Target: DUF503 domain-containing protein from a Marinimicrobia bacterium.

Target sequence: MAVGILHLELRLLSPRSLKEKRSILKPLKNYLQKTHGVSVAEVEHQDSWQLTGLEIALVSNDRSFLQTALSQLSRSLENKFPVMLSREQVELR

Starting antibody Fv, numbered sequentially along each chain: VH: EVQLVESGAEVKKPGSSVKVSCMASGGSFSDYVYSWVRQAPGQGLEWMGGILPRFNFINYAQKFQGRVTITADASTSTVYMELSSLRSEDTAVYYCARVLPGSGTMVSSLDLDVWGQGTTVTVSS VL: QSALTQPASLSGSPGQSITISCSGSSSNNIEFGIVSWYQQHPGKAPKLIIYDNNKRPSGVSDRLSGSKSGTTASLTISGLQAEDEADYYCSSDVLIGPGVFGGGTKLTVL

This is the structural model for those sequences.
Amino acid sequence: MAVGILHLELRLLSPRSLKEKRSILKPLKNYLQKTHGVSVAEVEHQDSWQLTGLEIALVSNDRSFLQTALSQLSRSLENKFPVMLSREQVELR
Amino acid sequence: EVQLVESGAEVKKPGSSVKVSCMASGGSFSDYVYSWVRQAPGQGLEWMGGILPRFNFINYAQKFQGRVTITADASTSTVYMELSSLRSEDTAVYYCARVLPGSGTMVSSLDLDVWGQGTTVTVSS
Amino acid sequence: QSALTQPASLSGSPGQSITISCSGSSSNNIEFGIVSWYQQHPGKAPKLIIYDNNKRPSGVSDRLSGSKSGTTASLTISGLQAEDEADYYCSSDVLIGPGVFGGGTKLTVL
Repeated sequence: MAVGILHLELRLLSPRSLKEKRSILKPLKNYLQKTHGVSVAEVEHQDSWQLTGLEIALVSNDRSFLQTALSQLSRSLENKFPVMLSREQVELR
Repeated sequence: EVQLVESGAEVKKPGSSVKVSCMASGGSFSDYVYSWVRQAPGQGLEWMGGILPRFNFINYAQKFQGRVTITADASTSTVYMELSSLRSEDTAVYYCARVLPGSGTMVSSLDLDVWGQGTTVTVSS
Repeated sequence: QSALTQPASLSGSPGQSITISCSGSSSNNIEFGIVSWYQQHPGKAPKLIIYDNNKRPSGVSDRLSGSKSGTTASLTISGLQAEDEADYYCSSDVLIGPGVFGGGTKLTVL
């Protein structure tokens, strides 16, 4: 049993307020939370309009699966939500 | 209450292009995702792409990448879909739809709560 | 291609309950997806009847319910009525890859 953690920094496309940032992040977090086996929290940049730091956790017996799934997730988010990847790091524990 | 009204039916030749319009009424236009879905005669539903006008953020289904262009005009509250290099298998009803609030920034969302009436596009030689 | 499998047709009598299945393949697994259901009457646009696996939009009868278990989602219609005769489509928004629709089920009320 291993835990994969995706440390993700996203730049949001031109929000004009914290309210606009929340209008992007809330659907994004809801999408992630409803997917089996993942948990998500904003851990950095809570007061920034342009940035968010997320931690996303996934549990599996298969470490290869964890690496692949979490690595593909950041691209999926860029395709689905108005965000750009700034930094990503996958950590297995 | 939001309504989506699409442009009228079109008959096109193979190799040409079609541009369908979808006018939204009754709400804030730029803050919602609008999607295009088509349905060939006797067939199921097929997502083509979506747009979030506030950020001009667009995602296309891979099948249509390179042939479809989705745009929005906030001044007229209208979304457009242009499909090029038409073939006979592109004969279908083309629907615009709005993504359910709460899913409003996920351009690939299939939570489509408000639909236009559909635009029939016929491609024949 | 449709990655979601639905029966092509089903039938039922007025007053009965009927369940329409929607099964995912490994690449578009319903287990990791968010499922919606649509009802489409002939000549009409689809109507969203279930979202978020099991929630009903405002104005949708409580006779319609959605559920999901493993790789299968189900739409159950209780107290079948003539106006339930329509085509029904499932869809899934998956974690990785594009969302997809099922092939559709024609429901006949006899």

All structures and binding outcomes here are predictions from modelling, not measurements.

## Trial 1: heavy Leu52Lys

Heavy Leu52, in CDR-H2, rested against target Pro82. The Leu52Lys variant was predicted to lose affinity relative to the starting design, which remained the lead. It could not be placed reliably, but a charged side chain probably suited this nonpolar spot poorly.

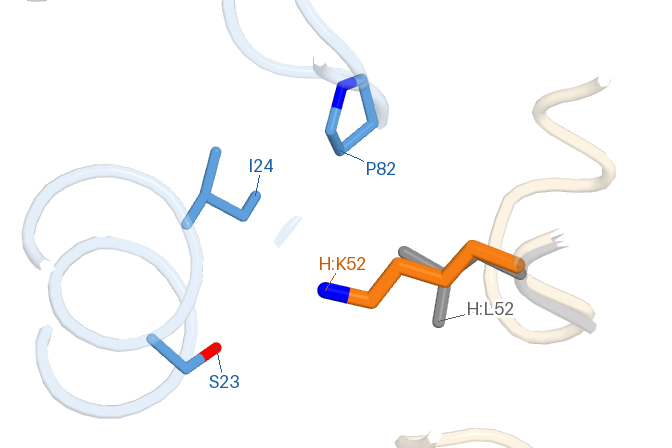
Heavy Leu52Lys overlaid on the earlier pose, with the old side chain gray, the new one orange, and target Ser23, Ile24 and Pro82 blue. These views use one predicted model apiece and draw its polar contacts as dashes; the text goes by what most predictions agree on, which may be fewer bonds.

## Trial 2: light Asp93Tyr

Light Asp93, in CDR-L3, only grazed target Tyr31. With Asp93Tyr, the binder was expected to bind less strongly, and the substitution was dropped. No dependable pose emerged, and so faint an original contact did not explain the loss.

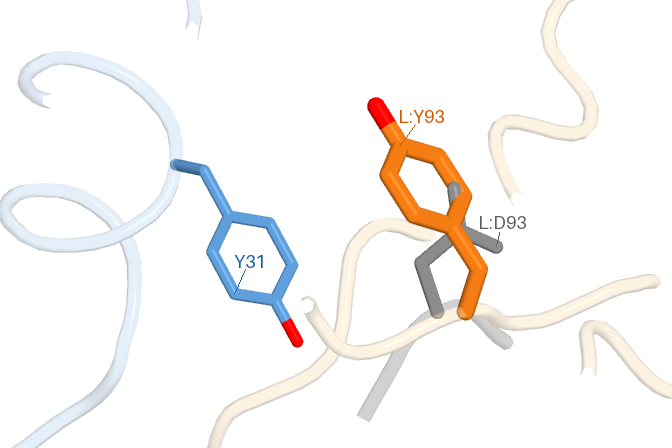
Light Asp93Tyr overlaid on the earlier pose beside target Tyr31.

## Trial 3: heavy Ser103Asp

Heavy Ser103, in CDR-H3, brushed target Pro27. After Ser103Asp, the predicted grip tightened, and this variant became the current lead. Asp103 formed a salt bridge with target Lys34, while light Phe32 gained contact with target Leu58. Putting a negative charge within reach of the helical lysine likely drove the gain.

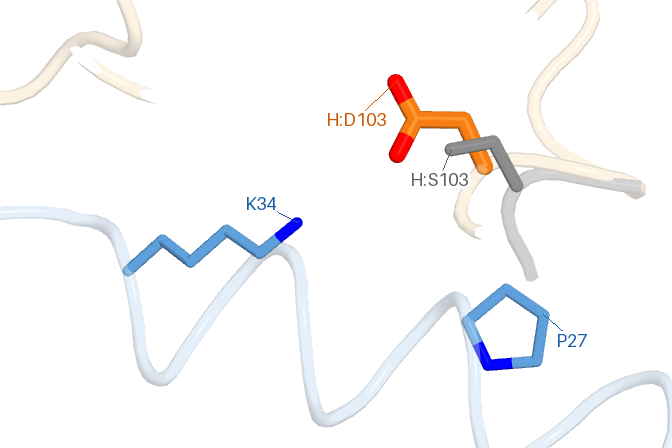
Heavy Ser103Asp with target Pro27 and Lys34.

## Trial 4: light Leu95Ile

Light Leu95, in CDR-L3, lay against target Thr35 and Leu73, and its backbone hydrogen-bonded to target Tyr31 and Ser76. The Leu95Ile variant's computed affinity was lower than the current lead's, so leucine stayed. The pose was uncertain, but branching closer to the backbone may have spoiled a shape-sensitive fit.

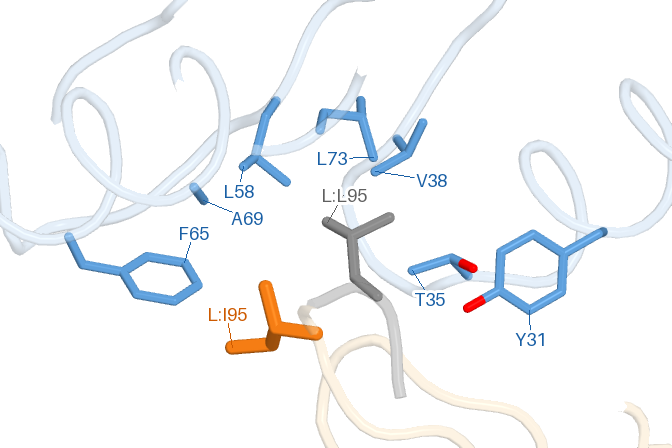
Light Leu95Ile overlaid on the earlier pose near target Tyr31, Thr35 and Leu73.

## Trial 5: heavy Arg54Thr

Heavy Arg54, in CDR-H2, hydrogen-bonded to target Ser23. Arg54Thr was predicted to disfavor complex formation and was not kept. The model settled on no clear pose, though threonine may have been too short to reach that helix.

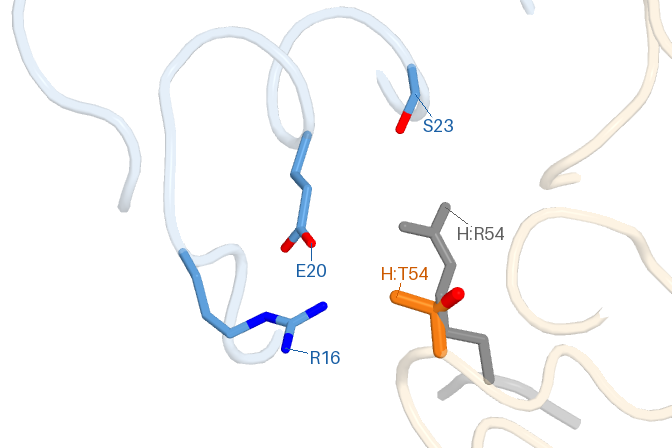
Heavy Arg54Thr with target Arg16, Glu20 and Ser23.

## Trial 6: heavy Phe55Asp

Heavy Phe55, in CDR-H2, covered target Ile24 and Pro82. The Phe55Asp variant was predicted to lose a great deal of affinity and was discarded. Its placement was unreliable. Trading a ring for a small carboxylate presumably removed hydrophobic contact and put a charge against a nonpolar patch.

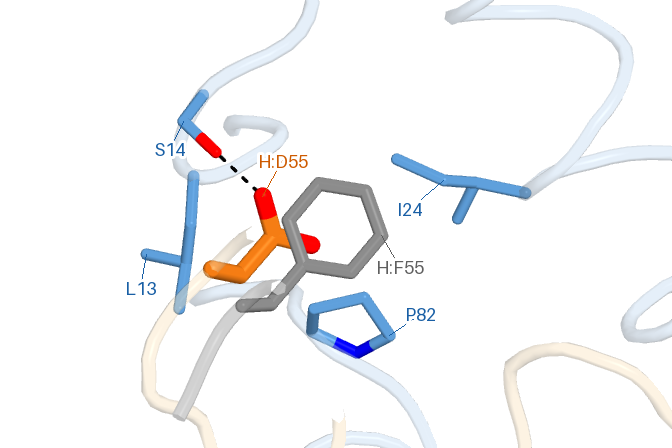
Heavy Phe55Asp with target Leu13, Ile24 and Pro82.

## Trial 7: heavy Phe55Tyr

The same heavy Phe55, against target Ile24 and Pro82, was replaced by tyrosine. The binder was expected to bind about as strongly, and the current lead stood. Tyr55 kept both contacts, although heavy Asn59 lost touch with target Asn79 and light Gly97 lost its backbone hydrogen bond to target Lys80. The ring seemed to be what mattered, with the hydroxyl adding no net benefit.

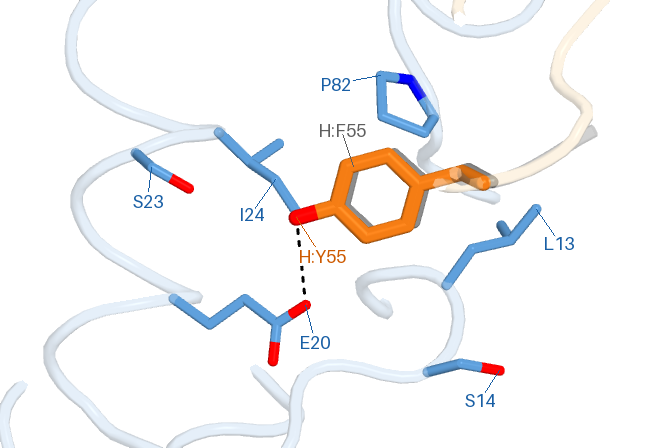
Heavy Phe55Tyr with target Leu13, Ser23, Ile24 and Pro82.

## Trial 8: light Asp52Asn

Light Asp52, in CDR-L2, sat against target Lys34 and formed a salt bridge with it. After Asp52Asn, the predicted grip loosened sharply, so aspartate stayed. No trustworthy pose was found. Because asparagine is nearly the same size but neutral, the missing charge was the likely cause.

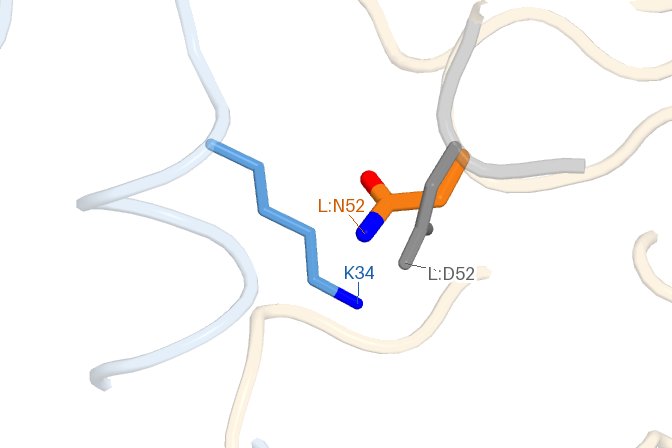
Light Asp52Asn overlaid on the earlier pose beside target Lys34.

## Trial 9: light Phe32Met/Leu95Phe

Light Phe32, in CDR-L1, contacted target His36, Leu58 and Phe65. Light Leu95 touched target Thr35 and Leu73, with backbone bonds to target Tyr31 and Ser76. The Phe32Met/Leu95Phe variant's computed affinity was far below the current lead's, and neither substitution was kept. Its pose was unresolved. Losing a flat ring at 32, crowding at 95, or both could have been responsible.

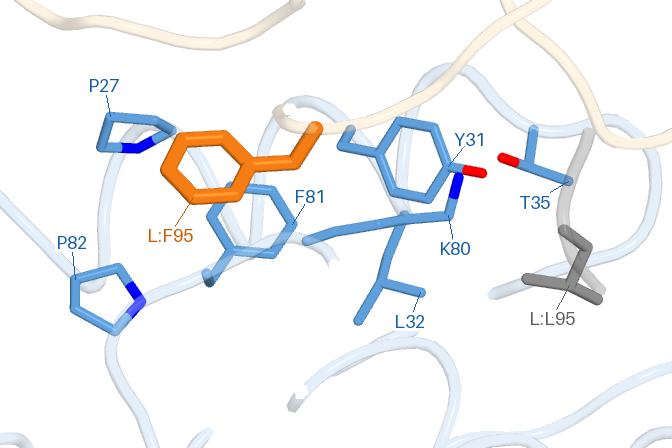
Light Leu95Phe overlaid on the earlier pose near target Tyr31, Thr35 and Phe81.

## Trial 10: light Val94Asp

Light Val94, in CDR-L3, hydrogen-bonded through its backbone to target Tyr31 and Lys80. Val94Asp was predicted to favor complex formation strongly and joined the current lead.

Asp94 lost those bonds and only skimmed target Phe65. However, light Asp93 gained a hydrogen bond to target Tyr31, and light Leu95 settled against the same tyrosine. Light Phe32 exchanged target Leu58 for Ser60, and heavy Val107 lost its packing against target Lys80. The aspartate's own contacts did not explain the gain, which may have come from a resettling of the loop.

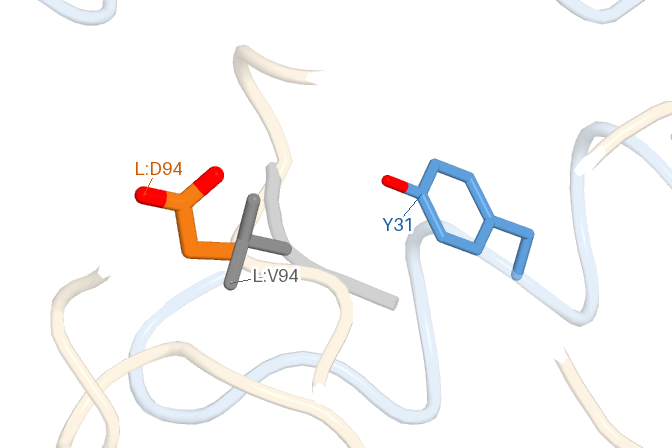
Light Val94Asp with target Tyr31.

## Trial 11: heavy Met106Ser/light Gly97Asn

Heavy Met106, in CDR-H3, lay against target Tyr31, Lys80 and Phe81. Light Gly97, in CDR-L3, made a backbone hydrogen bond to target Lys80. The double variant was predicted to lose much affinity and was set aside.

Ser106 kept target Lys80 and Phe81 but not Tyr31, and Asn97 made no lasting contact. Heavy Asp103 gained contacts with target Asn30 and Lys34, while light Phe32 lost target Ser60. The loop may have needed glycine's backbone freedom at 97, but the two effects were not separated.

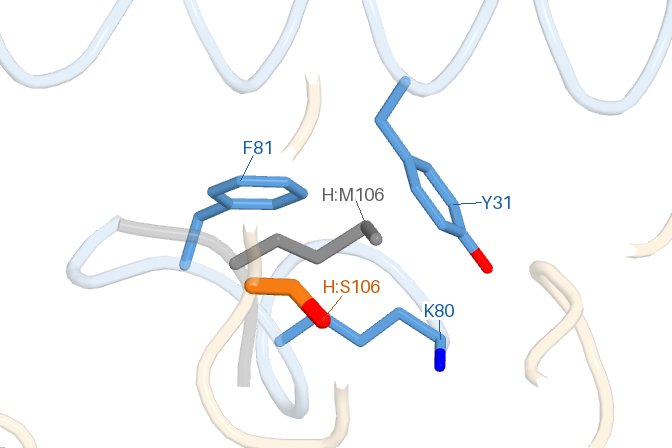
Heavy Met106Ser with target Tyr31, Lys80 and Phe81.

## Trial 12: heavy Met106Gly/light Asp94Pro

Heavy Met106 contacted target Tyr31, Lys80 and Phe81, while light Asp94 grazed target Phe65. With Met106Gly/Asp94Pro, the binder was expected to bind more strongly, and both substitutions entered the current lead.

Gly106 made only faint contact with target Lys80 and Phe81, while Pro94 restored the backbone bonds to target Tyr31 and Lys80. Heavy Val107 again lay against target Lys80, heavy Asp103 gained a backbone bond to target Lys34, and light Glu31 reached target His36. A few contacts went, including light Asp93's bond to target Tyr31. Proline may have stiffened CDR-L3 while glycine freed CDR-H3, but neither could be credited alone. Methionine was evidently dispensable in this combination.

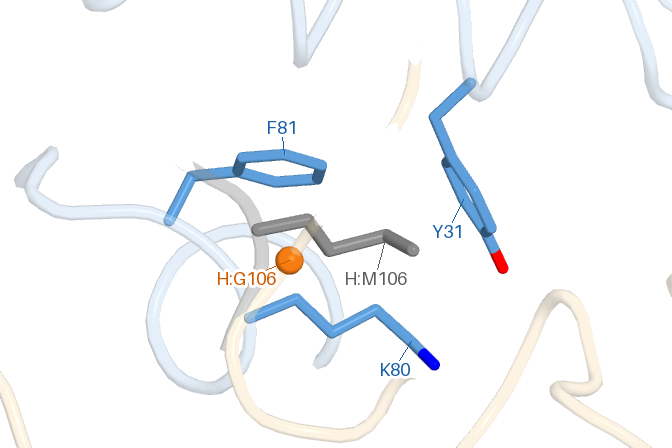
Heavy Met106Gly with target Tyr31, Lys80 and Phe81.

## Trial 13: light Asn28Phe

Light Asn28, in CDR-L1, leaned on target Phe65. After Asn28Phe, the predicted grip loosened, and the current lead was retained. Phe28 found no stable partner. Light Asp93 gained a backbone bond to target Tyr31, but light Glu31 lost target His36 and light Gly97 lost its bond to target Ser76. The bulky ring may have disturbed the neighboring loops.

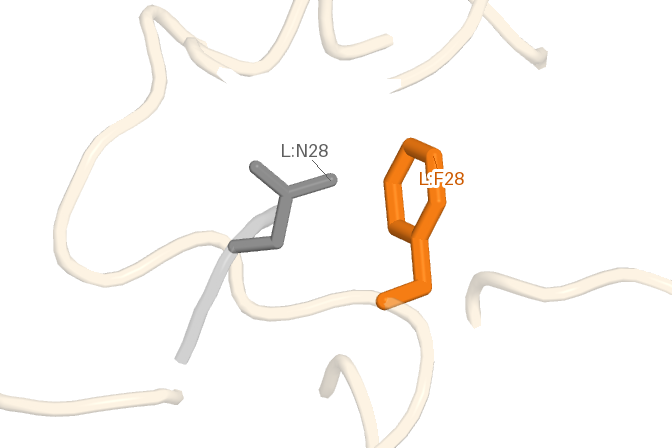
Light Asn28Phe, with the old binder overlaid on the new pose.

## Trial 14: light Ile96Leu

Light Ile96, in CDR-L3, rested on target Ala69, Gln72 and Leu73, along one helix. The Ile96Leu variant's computed affinity was about the same as the current lead's, and isoleucine stayed. Leu96 kept those contacts and added target Thr68, while light Leu95 reached target Phe65. This surface apparently accepted either aliphatic shape.

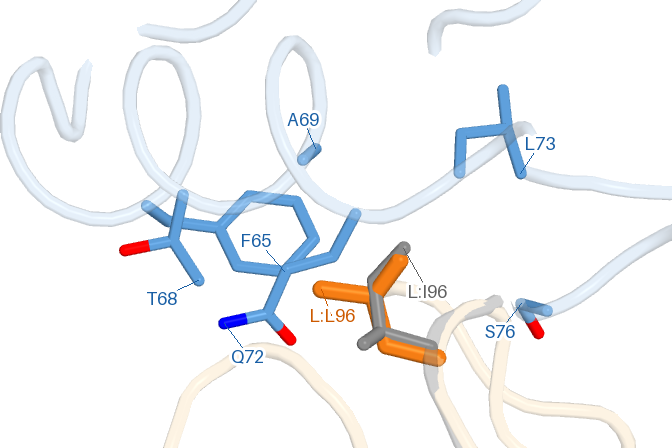
Light Ile96Leu with target Thr68, Ala69, Gln72 and Leu73.

## Trial 15: heavy Asn59Met

Heavy Asn59, in CDR-H2, touched target Asn79. Asn59Met was predicted to leave complex formation essentially unaffected and was not adopted. Met59 touched the same residue, suggesting that this contact did not depend on a polar side chain.

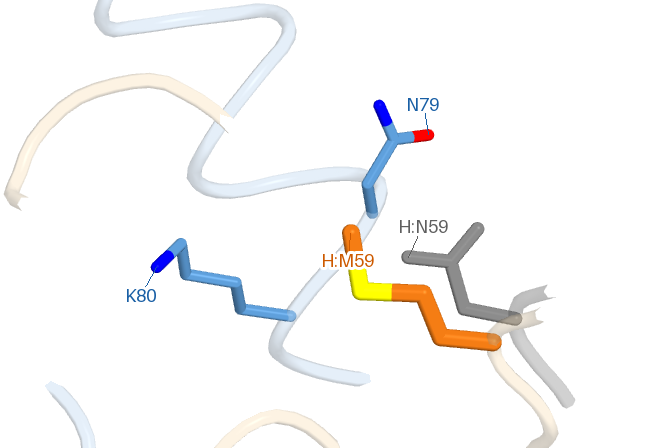
Heavy Asn59Met with target Asn79 and Lys80.

## Trial 16: heavy Arg54Leu/light Asn28Phe

In the current lead, heavy Arg54 only brushed target Glu20, and light Asn28 contacted target Phe65. The double variant was predicted to lose affinity and was dropped. Leu54 grazed target Ser23, Phe28 again had no steady partner, and the shifts elsewhere matched trial 13. Asn28Phe could therefore have accounted for the loss, with no sign that leucine compensated.

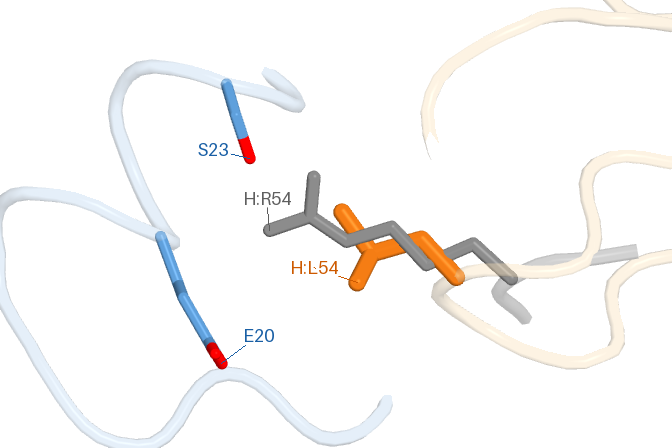
Heavy Arg54Leu with target Glu20 and Ser23.

## Trial 17: light Phe32Asp

Light Phe32 spanned target His36, Ser60 and Phe65. With Phe32Asp, the binder was expected to bind far less strongly, so phenylalanine stayed. Asp32 kept only target Phe65. A short, charged side chain probably could not cover the surface that the ring had bridged between a loop, a strand and a helix.

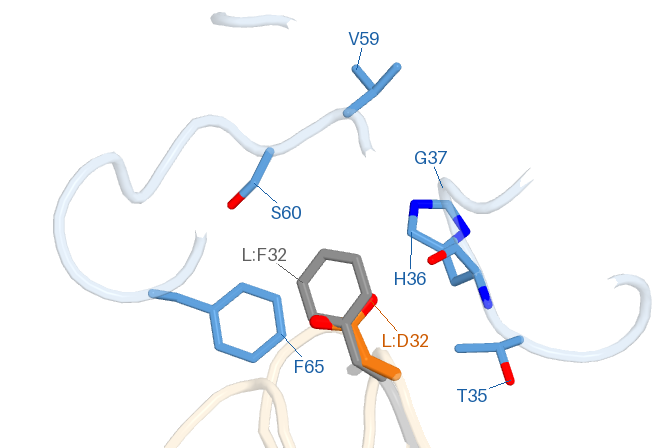
Light Phe32Asp with target His36, Ser60 and Phe65.

## The final design and what the target favors

The best design came from trial 12. It carried heavy Ser103Asp/Met106Gly and light Val94Pro, had a confidently modelled interface, and was predicted to bind far better than the start.

Final sequence: VH: EVQLVESGAEVKKPGSSVKVSCMASGGSFSDYVYSWVRQAPGQGLEWMGGILPRFNFINYAQKFQGRVTITADASTSTVYMELSSLRSEDTAVYYCARVLPGDGTGVSSLDLDVWGQGTTVTVSS VL: QSALTQPASLSGSPGQSITISCSGSSSNNIEFGIVSWYQQHPGKAPKLIIYDNNKRPSGVSDRLSGSKSGTTASLTISGLQAEDEADYYCSSDPLIGPGVFGGGTKLTVL

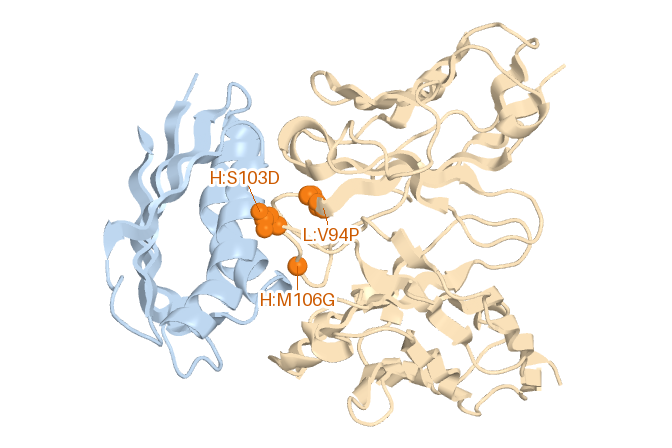
The whole final complex, with the target pale blue, the binder pale orange and side chains that differ from the start as orange spheres.

The predictions favored acidic side chains around target Lys34. Light Asp52 supplied a salt bridge, and heavy Asp103 ended up hydrogen-bonded to target Asn30 and, through a backbone bond, to target Lys34.

They also favored aromatic rings at two sites: phenylalanine or tyrosine at heavy 55, over target Ile24 and Pro82, and phenylalanine at light 32, against target His36, Ser60 and Phe65. Heavy Phe57 covered target Leu13 and Asn79 through Pro82 but was never varied.

CDR-L3 fared best with Pro94, Leu95, either isoleucine or leucine at 96, and Gly97, its backbone bonding to target Tyr31, Ser76 and Lys80. That lysine was also held by light Asp93 and by heavy Val107 and Ser108. Heavy 59 tolerated methionine, and glycine served at heavy 106 alongside light Pro94.

The predictions argued against charge at heavy 52, heavy 55 or light 32, neutralizing light Asp52, reshaping light Leu95, shortening heavy Arg54 to threonine, and adding bulky rings at light 28 or 93.